# A helical minibinder against antibiotic biosynthesis monooxygenase

A leucine stood out at this site on antibiotic biosynthesis monooxygenase from Alphaproteobacteria: it sat on a strand and, with a nearby loop proline, made a small nonpolar patch among charged residues.

Target sequence: MSGLVITVDFTIKPGCMSAFRQLMDANAIASCRDEPGCRRFDVLVPADDADRIFLYEIYDDRAAFEAHLKSPHFIRFDRDSADLVLDKRVAQFTLACEGSRT

Starting binder, 91 residues: GVEELVREAIRLAREAARRLPGEAFARLRREVEALIEELRERLIERAERLPPEERRHFEKILRYIIETYAKGEMTDEQQVRFMLRALARLR

All structures and outcomes here were computed, so they are plausible predictions that no measurement has confirmed.

At the start, the binder's I61, Y64 and I65 on helix 3 and F82 on helix 4 gathered around that leucine, target L86. Around them, binder arginines paired with the target's D48, D49 and D87. Each candidate was made from the running best, initially this design.

## Helix 4 and the polar rim

Carrying M74->Y, R81->M, R85->P and R89->P, the binder was predicted to bind worse than the running best. Its loop residue M74 had rested on target P14, while the three helix 4 arginines had engaged the target's D48 backbone, D49 and D87. No reliable pose emerged. Prolines probably disrupted the helix, though I could not separate that from the lost contacts.

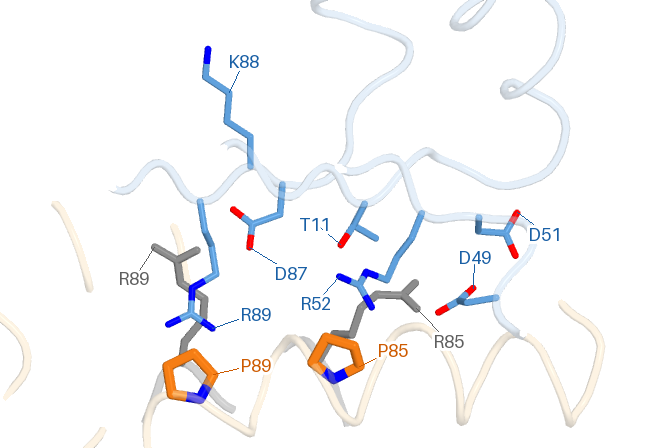
R85->P and R89->P laid onto the earlier pose near target T11, D49 and D87, with old side chains gray, new ones orange and target residues blue. Here and below, any dashes link polar atoms that lie close in one sampled model; some don't hold up in repeat predictions, and the text doesn't count them.

My read on R81->K from the model was probably no real difference in affinity. Lysine kept the hydrogen bond to the target's D48 backbone, so either cationic donor seemed adequate. Nearby, binder R85 switched its salt bridge from target D49 to D9. The change was not kept.

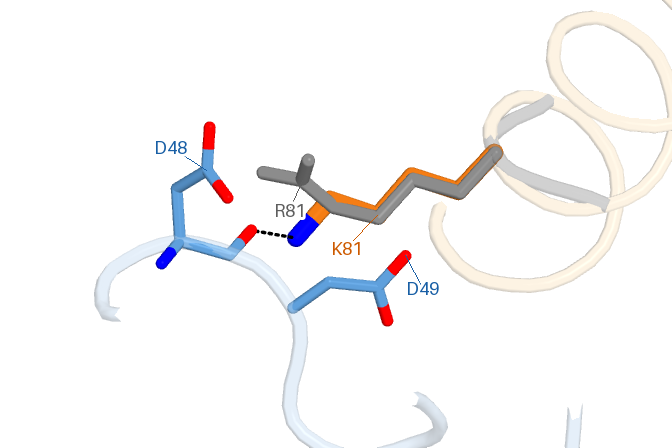
R81->K beside target D48 and D49.

Applied together, R27->Y, H57->Y, T68->V and Q78->Y were predicted to be very detrimental to binding. Binder R27 had formed a salt bridge with target D48, and H57 and Q78 had hydrogen-bonded to target D87 and D51; binder T68 only grazed the surface. The candidate could not be placed with confidence, perhaps because bulky, neutral rings suited those aspartates poorly.

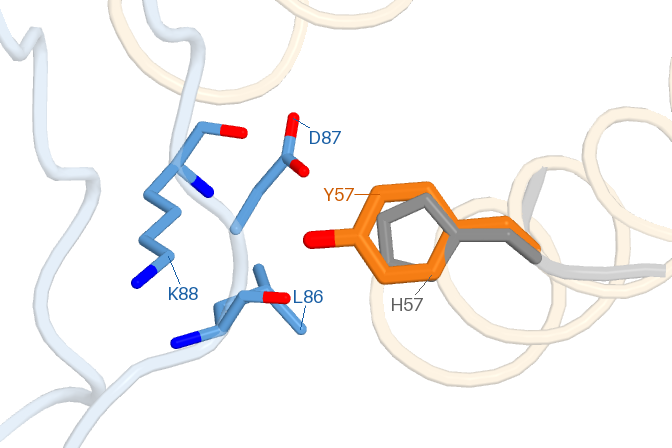
H57->Y overlaid on the earlier pose, with target L86, D87 and K88.

The computed binding outcome for H57->K, E73->K, F82->N and R85->K was a large loss against the running best. Binder F82 had lain against target T11, P14, D51 and L86, a surface that a small, polar asparagine would struggle to cover. That was my suspicion, but the pose was uncertain, and the binder's hydrogen-bonding H57 and R85 had also been replaced.

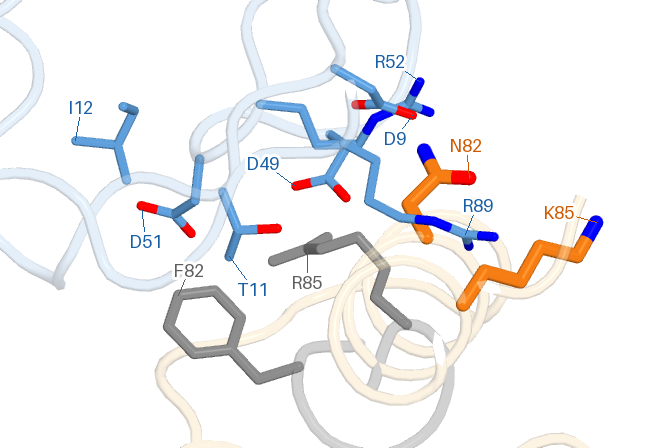
F82->N and R85->K on the earlier pose, near target T11, D49, D51 and R52.

With M74->L, R81->T, R85->L and A88->E, the binder was expected to bind far worse than the running best. No dependable complex was obtained. Leucine could not reproduce binder R85's polar bonds to target T11 and D49, and removing two arginines while adding a glutamate plausibly made helix 4 a poor partner for the acidic loop.

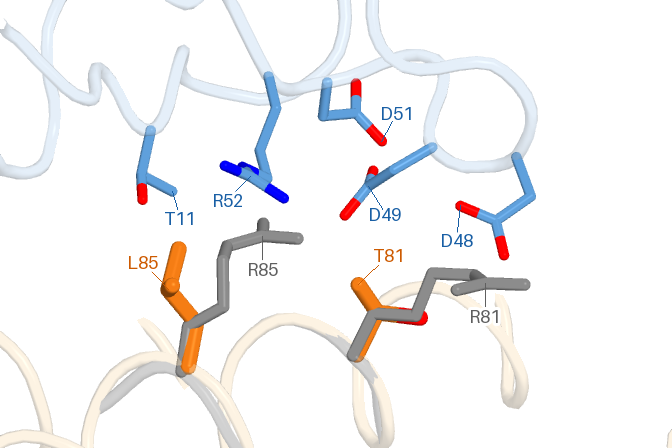
R85->L and R81->T on the earlier pose, with target T11, D48 and D49.

## Helix 2, behind the contact face

I read the prediction for R40->E as probably no real shift in affinity. Neither side chain at this helix 2 position held a contact with the target, which fitted a tolerated charge reversal. Binder R85 came close to the similarly charged target R52, and the starting design stayed in place.

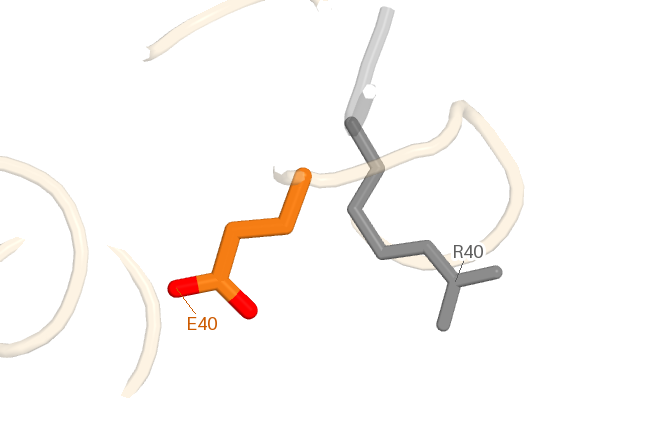
R40->E, with no target residue near enough to draw.

On its own, E33->R was predicted to be highly beneficial for binding, and this candidate became the running best. Position 33, also on helix 2, had no steady target contact before or after, although binder R85 gained a backbone hydrogen bond to target R89. A more positive binder might have suited the site's aspartates, but the contacts did not explain so large an effect.

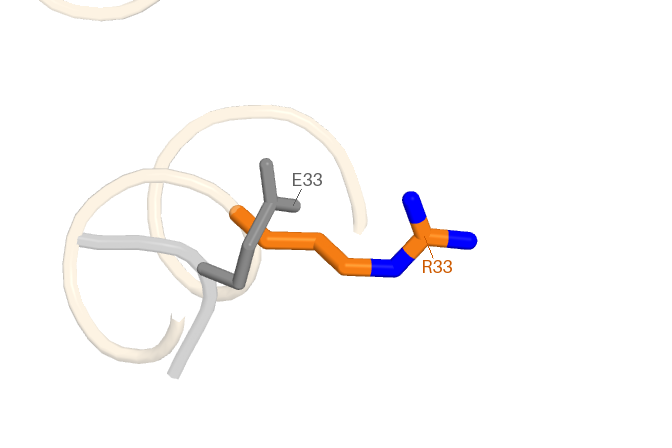
E33->R, with no target residue in range.

For I36->L, the modelled binding outcome against the running best was a loss. Neither isomer engaged the target, so the interface offered no explanation. Moving the side chain's branch point may have disturbed how helix 2 packed within the binder.

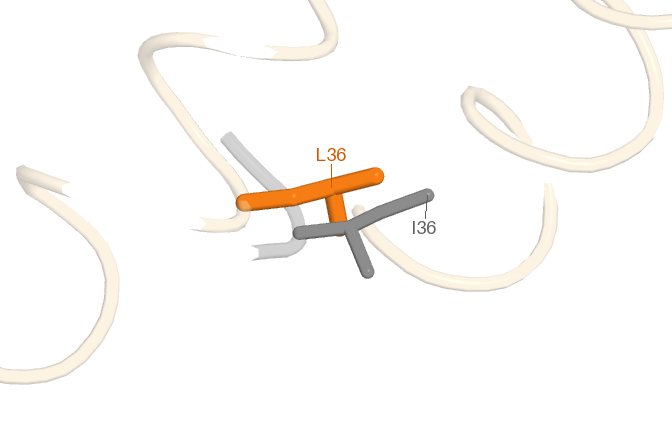
I36->L, without any nearby target residue.

## The nonpolar patch and the supporting scaffold

Carrying Y64->F, E73->N, R81->K and F82->D, the binder was predicted to bind far worse than the running best. Binder Y64 and F82 had both covered target P14 and L86; afterwards there was no trustworthy pose. Since R81->K had been tolerated alone, and Y64->F kept its ring, I suspected the aspartate, which would bring negative charge beside target D51.

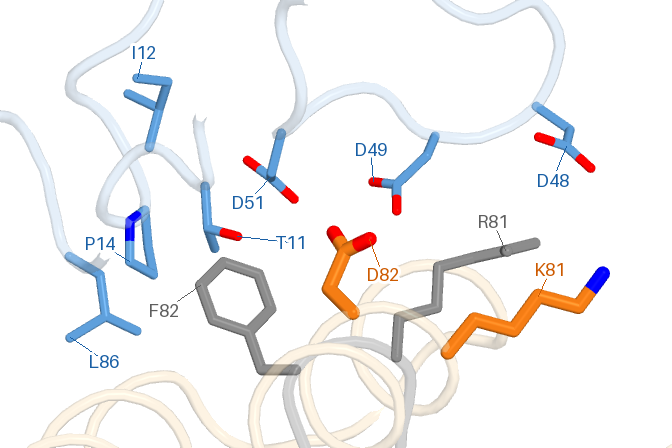
F82->D and R81->K on the earlier pose, near target P14, D48, D51 and L86.

My read on P21->G, L39->A, R40->E and Q79->L was a probable gain in predicted affinity, and all four were carried forward. They lay in a binder loop, helix 2 and helix 4, and none made a lasting target contact in either form. The scaffold may have settled differently, but the contacts gave no reason, and no single change could take the credit.

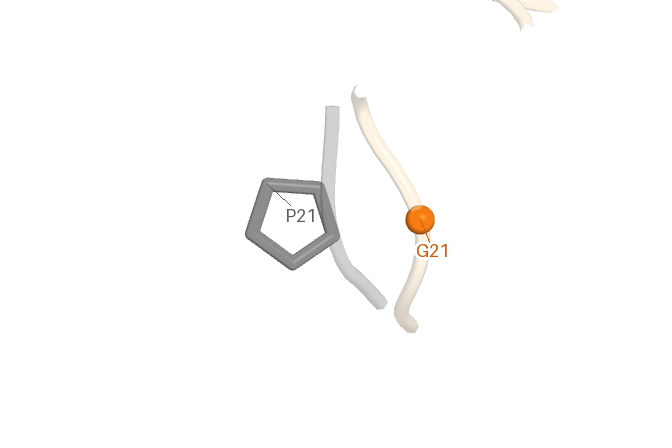
P21->G, with no target residue close enough to show.

Applied to this binder, I61->L, Y64->K, I65->M and R89->T were predicted to harm binding severely. The three helix 3 residues had all pressed against target L86, and binder R89 had paired with target D87. The new placement was unreliable; reshaping the nonpolar cover while removing a salt bridge was presumably too much.

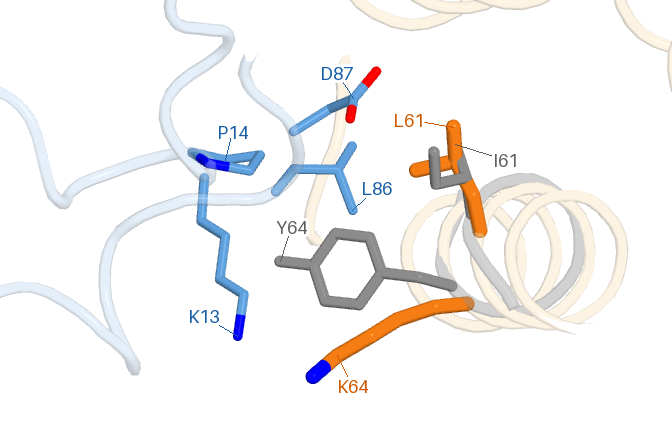
Y64->K and I61->L on the earlier pose, with target K13, P14, L86 and D87.

## Along the target's strands

The expected binding outcome for R27->Y, Y64->S, R85->H and A88->Y was a heavy loss. In the running best, binder R85 paired with target D9 and hydrogen-bonded to T11. A shorter, mostly neutral histidine would hardly do both, and serine lacked the ring that had covered target K13, P14 and L86. Without a credible pose, these remained inferences.

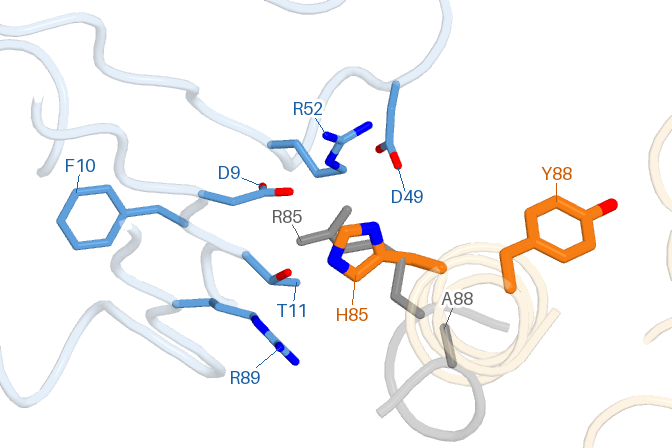
R85->H and A88->Y near target D9, T11, R52 and R89.

With H57->D, R81->K, R85->M and A88->P, the binder was modelled as binding far worse than the running best. Binder D57 lost contact with target D87, as like charges might. Binder M85 lay against target T11, L86 and D87 and made a backbone hydrogen bond to target R89, but gave up the D9 salt bridge. Binder K81 kept its hydrogen bond, M74 left target P14, and the new proline may have strained helix 4.

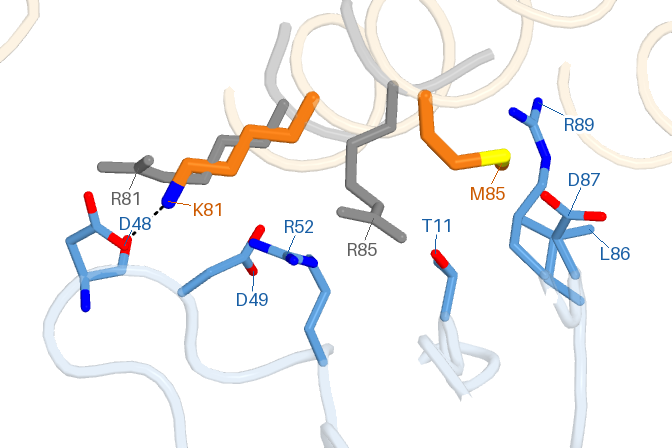
R85->M and R81->K with target T11, D48, L86 and D87.

I took the prediction for I65->L, Q78->H, R85->I and A88->M as a probable large drop in affinity. The model found no convincing arrangement. Isoleucine could not supply binder R85's bonds to target D9 and T11, though the changes facing target L86 and D51, at binder positions 65 and 78, could also have contributed.

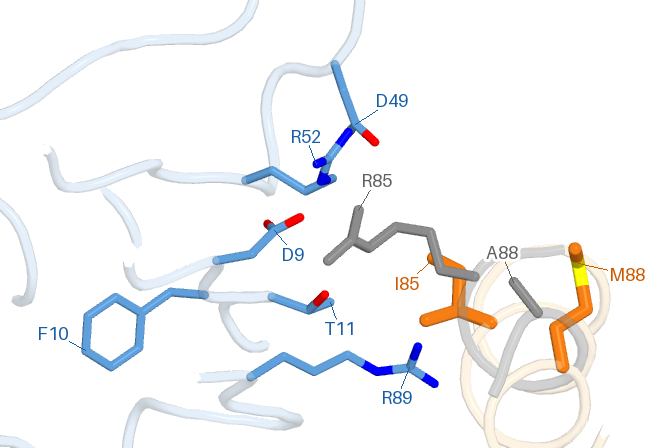
R85->I and A88->M beside target D9, T11, R52 and R89.

As a set, R18->E, H57->A, T68->G and T75->S were predicted to be strongly detrimental to binding. Alanine lost the hydrogen bond to target D87, and glycine gave up a faint touch on target P14 while possibly loosening helix 3. Binder positions 18 and 75 stayed off the interface, although R18->E made the binder more negative.

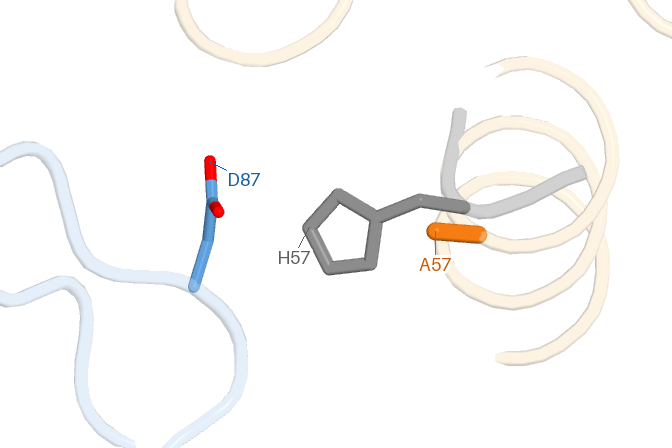
H57->A next to target D87.

For A39->L, H57->R, L62->V and F82->Y, the computed binding outcome was a loss. Binder R57 nevertheless made a salt bridge with target D87 and reached the K88 backbone, while binder Y82 kept the ring's packing and added a hydrogen bond to the target's I12 backbone. Repulsion between R57 and target R89, or altered scaffold packing at positions 39 and 62, may have outweighed those additions.

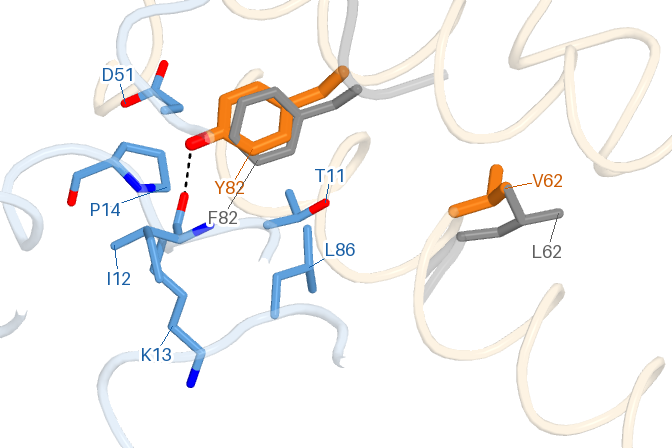
F82->Y and L62->V with target I12, P14, D51 and L86.

## Facing the target's loops

Carrying R27->V, the binder was predicted to bind much like the running best. Valine dropped the salt bridge from helix 2 to target D48 and made no replacement contact. That ion pair evidently contributed little, as is common when water can compete for the charges. The change was not retained.

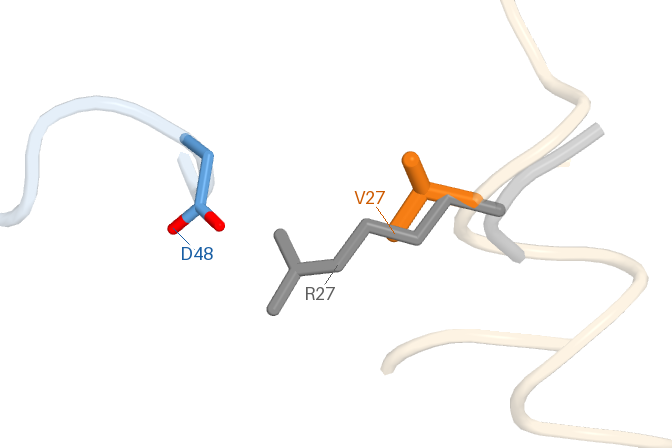
R27->V near target D48.

My read on I61->W, Y64->F, E73->D and F82->D was probably a steep fall in predicted affinity. The pose was again unresolved. Tryptophan may have crowded target L86 and D87, where isoleucine had fitted, and aspartate at binder position 82 would have traded nonpolar packing for repulsion from target D51.

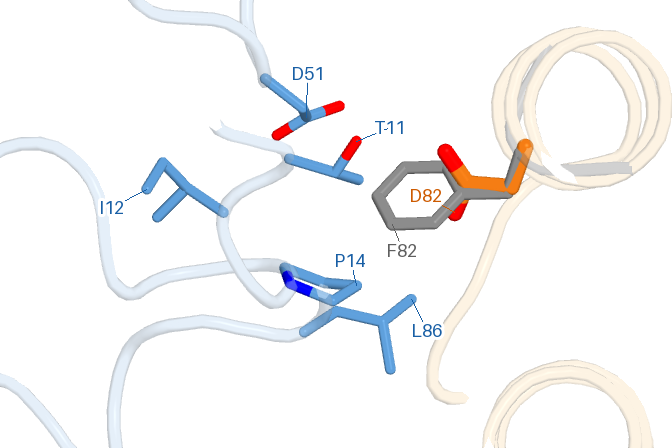
F82->D on the earlier pose, among target T11, P14, D51 and L86.

Applied alone, F82->V was predicted to be very damaging to binding. Valine only brushed target T11 and L86 and no longer reached P14 or D51. Binder Y64 also lost target P14, and binder Q78 lost its hydrogen bond to target D51. Being nonpolar was apparently insufficient: the ring's size seemed to seat the neighbouring contacts too.

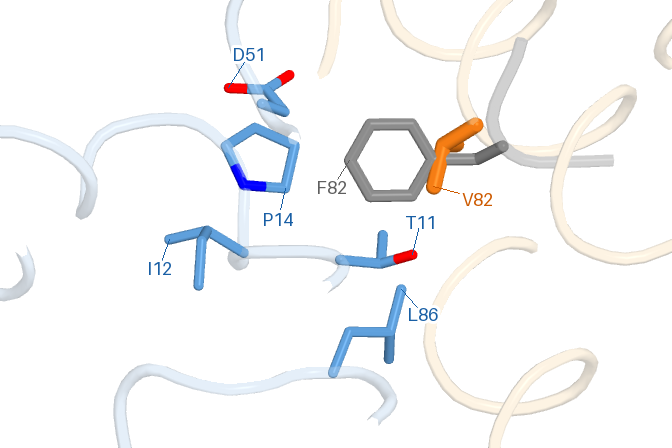
F82->V among target T11, P14, D51 and L86.

## What the site wants from a binder

The overall best combined E33->R with P21->G, L39->A, R40->E and Q79->L, all outside the contact face. Its interface was confidently modelled, and it was predicted to bind far better than the start.

Final binder: GVEELVREAIRLAREAARRLGGEAFARLRREVRALIEEAEERLIERAERLPPEERRHFEKILRYIIETYAKGEMTDEQLVRFMLRALARLR

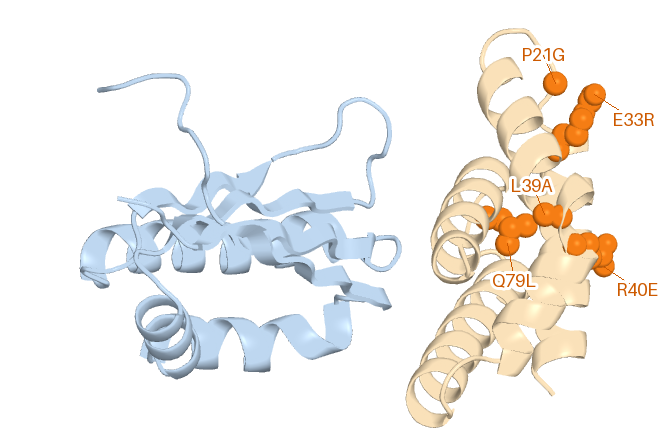
The final complex, with the target pale blue, the binder pale orange and side chains that differ from the start as orange spheres.

The predictions favored phenylalanine at binder position 82, spanning target T11, P14, D51 and L86; this was the clearest preference at the interface. They also favored keeping the binder's I61, Y64 and I65 over the nonpolar patch, its H57 and Q78 as hydrogen-bond partners for target D87 and D51, and its long, cationic R85 for target D9 and T11, although those positions were only changed in groups. Binder position 81 accepted lysine, and the salt bridge from position 27 appeared dispensable.

The predictions argued against shrinking binder F82 and, less directly, against acids facing target aspartates, prolines in helix 4 and stripping that helix of its arginines. On the whole they favored preserving the contact face and adjusting the scaffold behind it, with care even there, since a change as modest as I36->L lowered predicted binding.